The target was a DUF3347 domain-containing protein from Mucilaginibacter.

Target sequence: MQQLSLLFNFKPMKKVKYLIIALILMGTYHANAQNGTANAGLNQVLASYLDIKNALATDNSKLANQKATEFTAALKAVNAGKLDAKQKTTWLAYSEKLRFDGDHISESQKIDHQREHFTSLSKNMFTVVKALKANKQVIYQQYCPMKKASWLSETMAIKNPYYGKEMLECGQTKETLKANP

Starting minibinder sequence: NQNEREMRFYEQMVRKLEQRVDLVERYLGEISEEDLELLLRSLRVFLRFFRNLREENKRTGKFDEEKIKRQIRILEELVRRQKALIAKHRRENA

All structures and outcomes here were computed predictions, and none was checked by experiment.

In terms of binding the target, R20I presumably made the binder inferior to the starting design. R20, on the binder's first helix, had formed a salt bridge with target E169. Isoleucine offered neither the charge nor the reach for that pairing, which may explain why the mutant could not be placed reliably on the target.

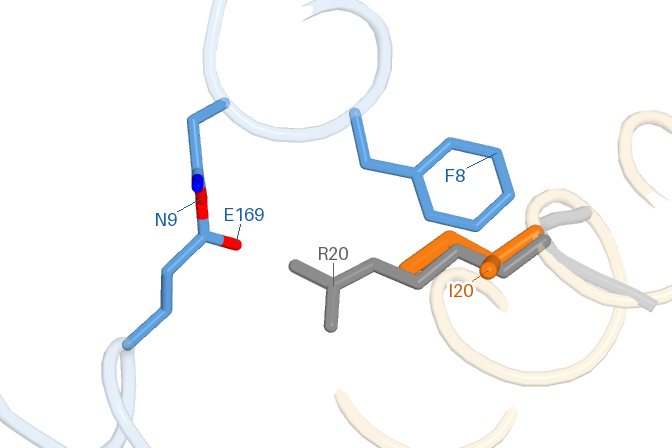
R20I overlaid on the earlier pose near target F8, N9 and E169, with the old side chain gray, the new one orange and target residues blue. The close-ups each come from a single predicted structure, whose polar contacts are dashed; the text follows the consensus of the predictions, so the two can differ.

Predicted binding also deteriorated after R20W. Tryptophan supplied bulk but no positive charge for target E169, and the binding mode was again uncertain. Together, the two mutants suggested that a hydrophobic side chain could not stand in for the salt bridge.

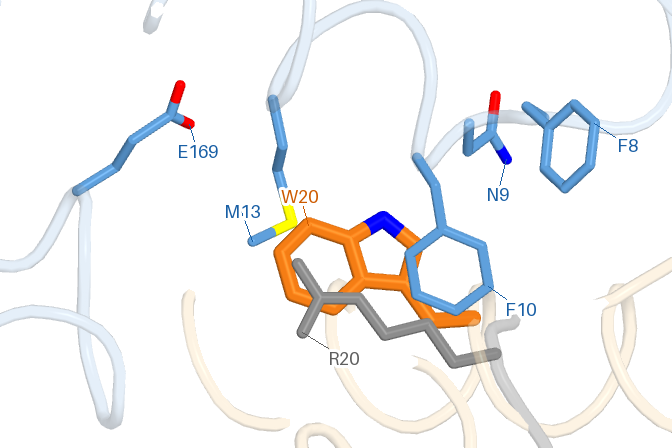
R20W beside target F8, N9, F10, M13 and E169.

K16Y+F49P was a probable impairment. Binder K16, on the first helix, had only grazed target E169, whereas F49, on the second, had rested against target M146. No convincing complex emerged. Proline could have disturbed the helix as well as removing an aromatic contact, although its effect was not separated from the tyrosine's.

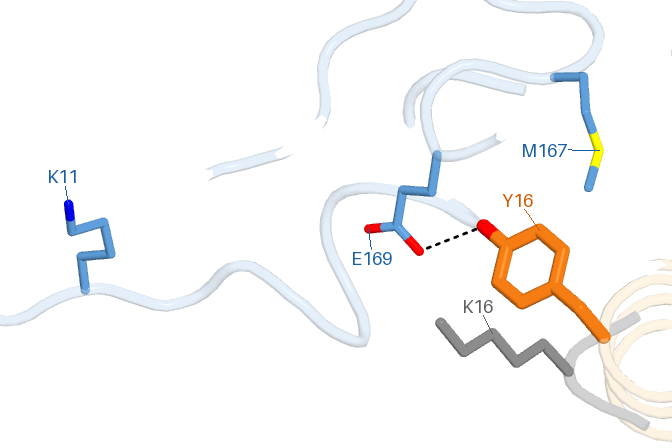
K16Y with target K11, M167 and E169.

V21K+F46Y presumably left the binder weaker than the starting design. Binder V21, on the first helix, had no lasting target contact, while F46, on the second, lay against target M146 and M167. The mutant's placement was unresolved. A hydroxyl beside the methionines may have been costly, or lysine may have upset the binder's own packing.

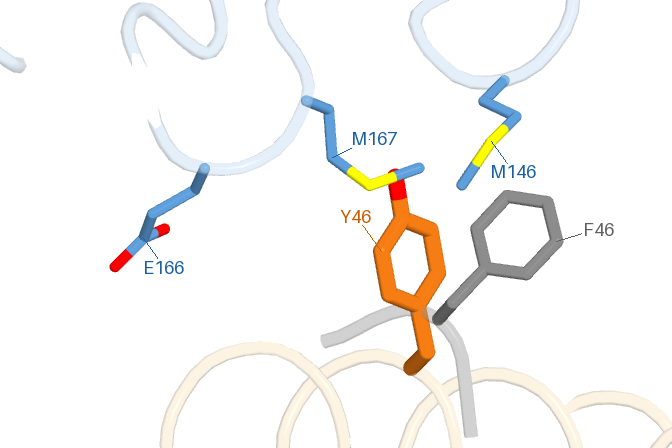
F46Y overlaid on the earlier pose, with target M146, E166 and M167.

Modelled binding declined after I31G+S42N. Binder I31, in a loop, had touched target L4, and S42, on the second helix, had hydrogen-bonded to the backbone of target E166. Glycine might have loosened the loop, and asparagine might have fitted that hydrogen bond poorly, but there was no dependable complex to inspect. The starting sequence remained the working design.

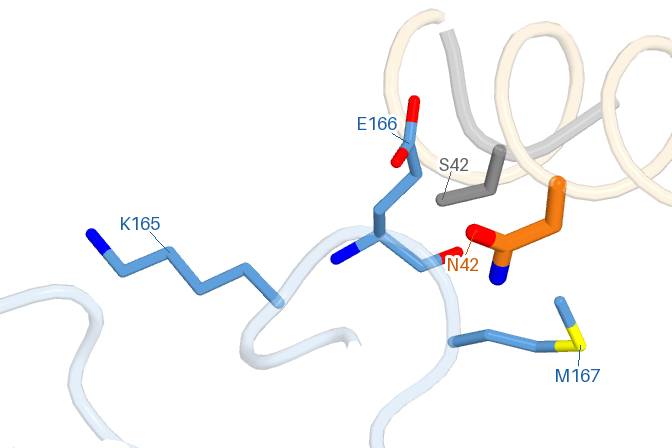
S42N with target K165, E166 and M167.

Y10F+E30A was a probable improvement, and a large one. On the binder's first helix, F10 kept the tyrosine's packing against target P145 and M146. In the loop, A30 gave up a glancing contact with target M1, and elsewhere binder V45 gained packing against target Y163. Shedding the hydroxyl plausibly suited the nonpolar proline and methionine, though neither edit was tested alone. Both entered the working design.

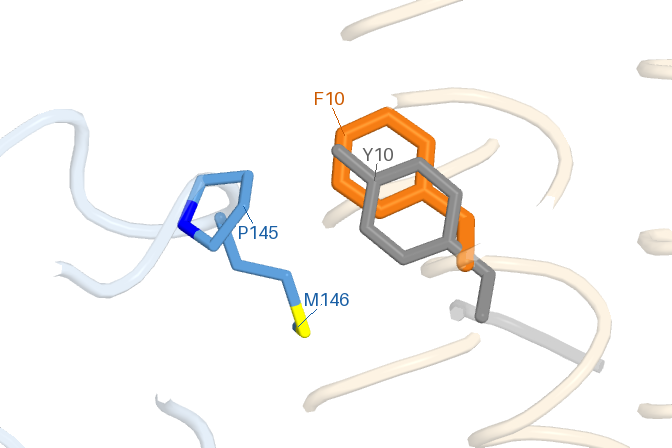
Y10F with target P145 and M146.

As a binder, the L17K+F46W mutant was presumably inferior to the working design. On the first helix, K17 packed against target M167, which leucine had only brushed, and W46 still met target M146 and M167. However, binder F10 lost target M146, and binder V45 lost target Y163. The larger ring may have crowded its neighbours, though the lysine could also have contributed.

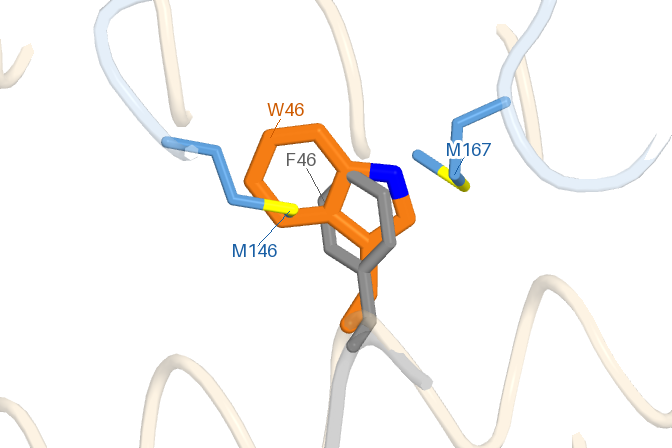
F46W with target M146 and M167.

Computed binding deteriorated sharply after R41L+F46W. Binder R41, on the second helix, had made a salt bridge with target E166. Leucine removed that charge, while tryptophan again enlarged the side chain facing the target's methionines, and no reliable arrangement was found. The steeper decline than in the previous mutant hinted that the salt bridge mattered.

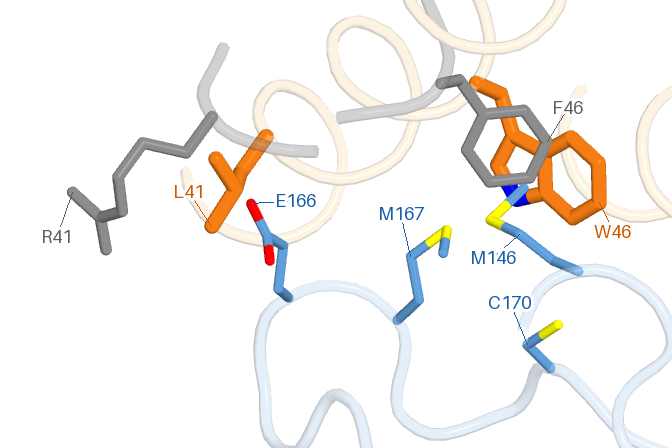
R41L+F46W with target M146, E166, M167 and C170.

L38K+S42Y probably impaired binding severely. On the binder's second helix, L38 had leaned on target K165 and E166, and S42 had bonded to the backbone of that same E166. The mutant had no well-defined position on the target. Repulsion between the lysines, or too little room for tyrosine so near the target backbone, could have been responsible.

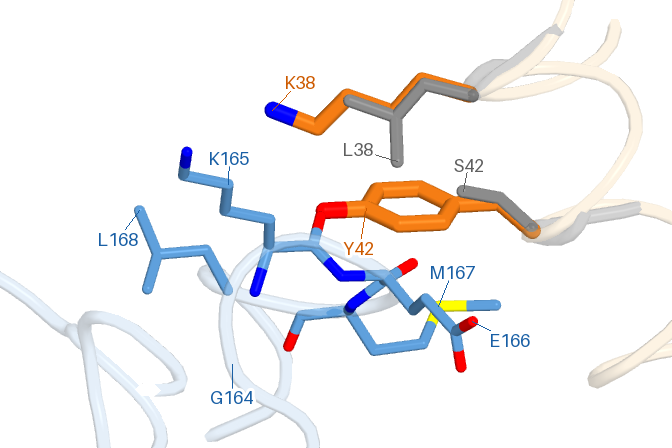
L38K+S42Y overlaid on the earlier pose, with target G164, K165, E166, M167 and L168.

For binding the target, E6D presumably made the binder superior to the working design. Binder E6, on the first helix, had packed against target P145, which the shorter aspartate hardly reached. Drawing a carboxylate back from a nonpolar patch may have helped, but the contacts alone did not explain the gain. The edit was kept.

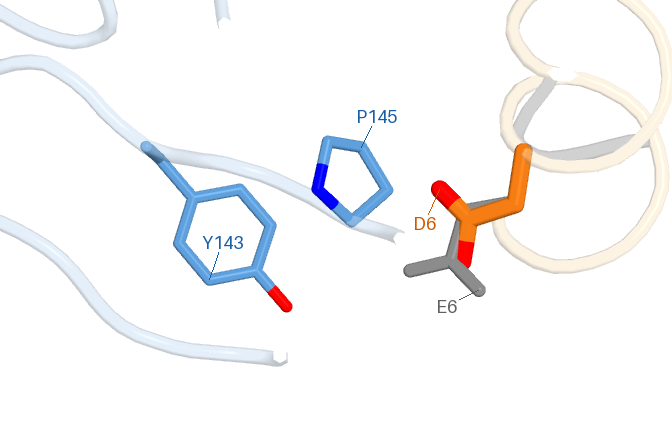
E6D with target Y143 and P145.

Predicted binding weakened after F49V. Valine still touched target M146, and binder E56 even acquired a salt bridge with target K148. The likeliest reading was that a small, branched side chain covered the methionine less well than a ring, and perhaps suited the helix less well too. The working design retained F49.

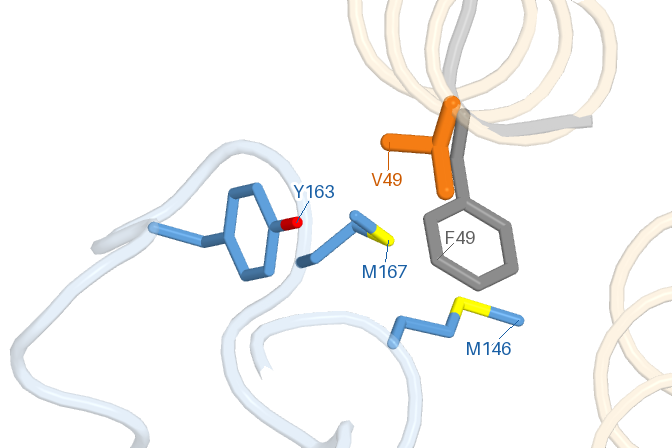
F49V with target M146, Y163 and M167, the old binder overlaid on the new pose.

F46Y+F49L was a probable impairment, by a wide margin. Binder Y46 held on to target M167 but lost M146, while L49 reached target M146, Y163 and M167. The binder shifted, bringing its F50 against target M146 and its E56 into a salt bridge with target K148. These new contacts apparently did not make up for the original fit around the methionines.

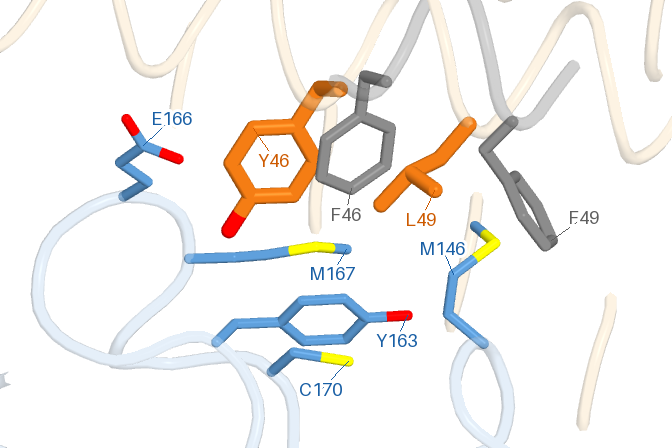
F46Y+F49L with target M146, Y163, E166, M167 and C170.

Q19R+F46M presumably made a far better binder than the working design. Position 19, on the binder's first helix, had no persistent target contact before or after. Binder M46 preserved the packing against target M146 and M167, and binder M13 now reached target M167 too. A flexible methionine may have let the surfaces settle together more closely than a rigid ring did, although an indirect effect of R19 remained possible. Both edits were carried forward.

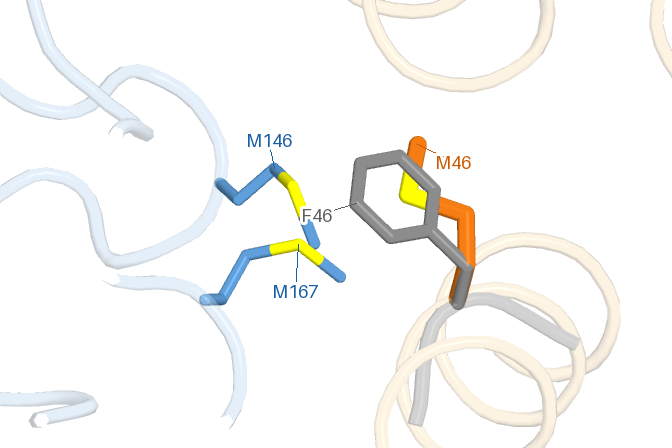
F46M with target M146 and M167.

Expected binding fell steeply after E11Q+M46F. Position 11, on the binder's first helix, stayed out of steady contact with the target. The restored F46 touched target M146 and M167, but binder M13 lost target M167, and binder V45 lost target E166 and M167. Because R19 was still present, this strengthened the case for methionine at 46, with the caveat that E11Q came along with the reversal.

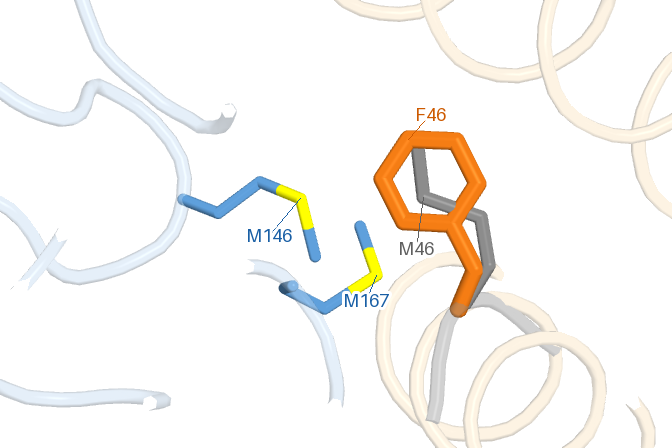
M46F with target M146 and M167.

S42H was probably a major setback for binding. Serine's hydrogen bond to the backbone of target E166 gave way to one from histidine to the backbone of target K165, and the ring lay against target E166 and M167. Binder F9 gained target Q172, but binder L38 lost target E166, and binder K62 approached the like charge of target K148. The bulkier residue seemed to disturb a close fit along the target loop, so serine stayed.

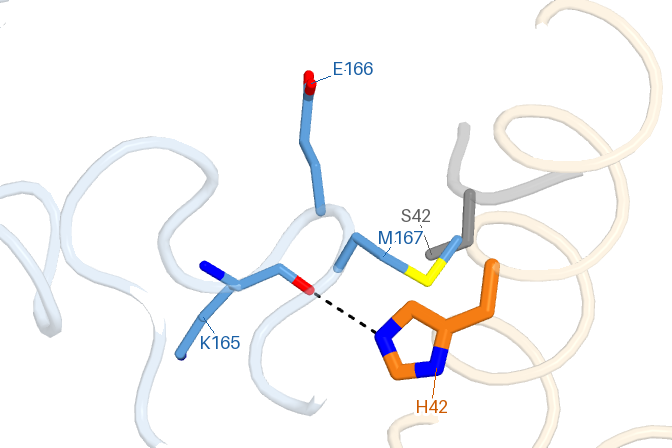
S42H with target K165, E166 and M167.

The best design overall carried E6D+Y10F+Q19R+E30A+F46M. It was predicted to bind far better than the starting design, with a confidently modelled interface.

Final sequence: NQNERDMRFFEQMVRKLERRVDLVERYLGAISEEDLELLLRSLRVMLRFFRNLREENKRTGKFDEEKIKRQIRILEELVRRQKALIAKHRRENA

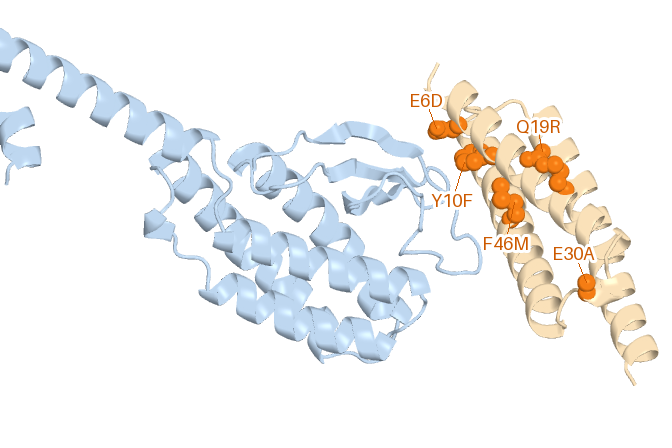
The whole final complex, with the target pale blue, the binder pale orange and the side chains changed from the start shown as orange spheres.

The predictions favored a close-fitting hydrophobic face, formed by the binder's first two helices, against the target's loops. On the first helix, F9 covered target P145, C170 and G171, F10 covered target P145 and M146, and M13 met target M167 and C170. On the second, L38 and V45 lay along the target stretch from Y163 to M167. Around target M146 and M167, the preferred binder combination was flexible methionine at 46 with phenylalanine at 10 and 49.

Among the binder's polar positions, the predictions favored arginines at 20 and 41 for target E169 and E166, a small serine at 42 for the target backbone, and aspartate over glutamate at 6. They argued against hydrophobic replacements for those arginines, larger residues at 42, tyrosine or tryptophan at 46, and smaller residues at 49, though several of these lessons rested on paired edits. New contacts elsewhere did not rescue mutants that disturbed this central fit.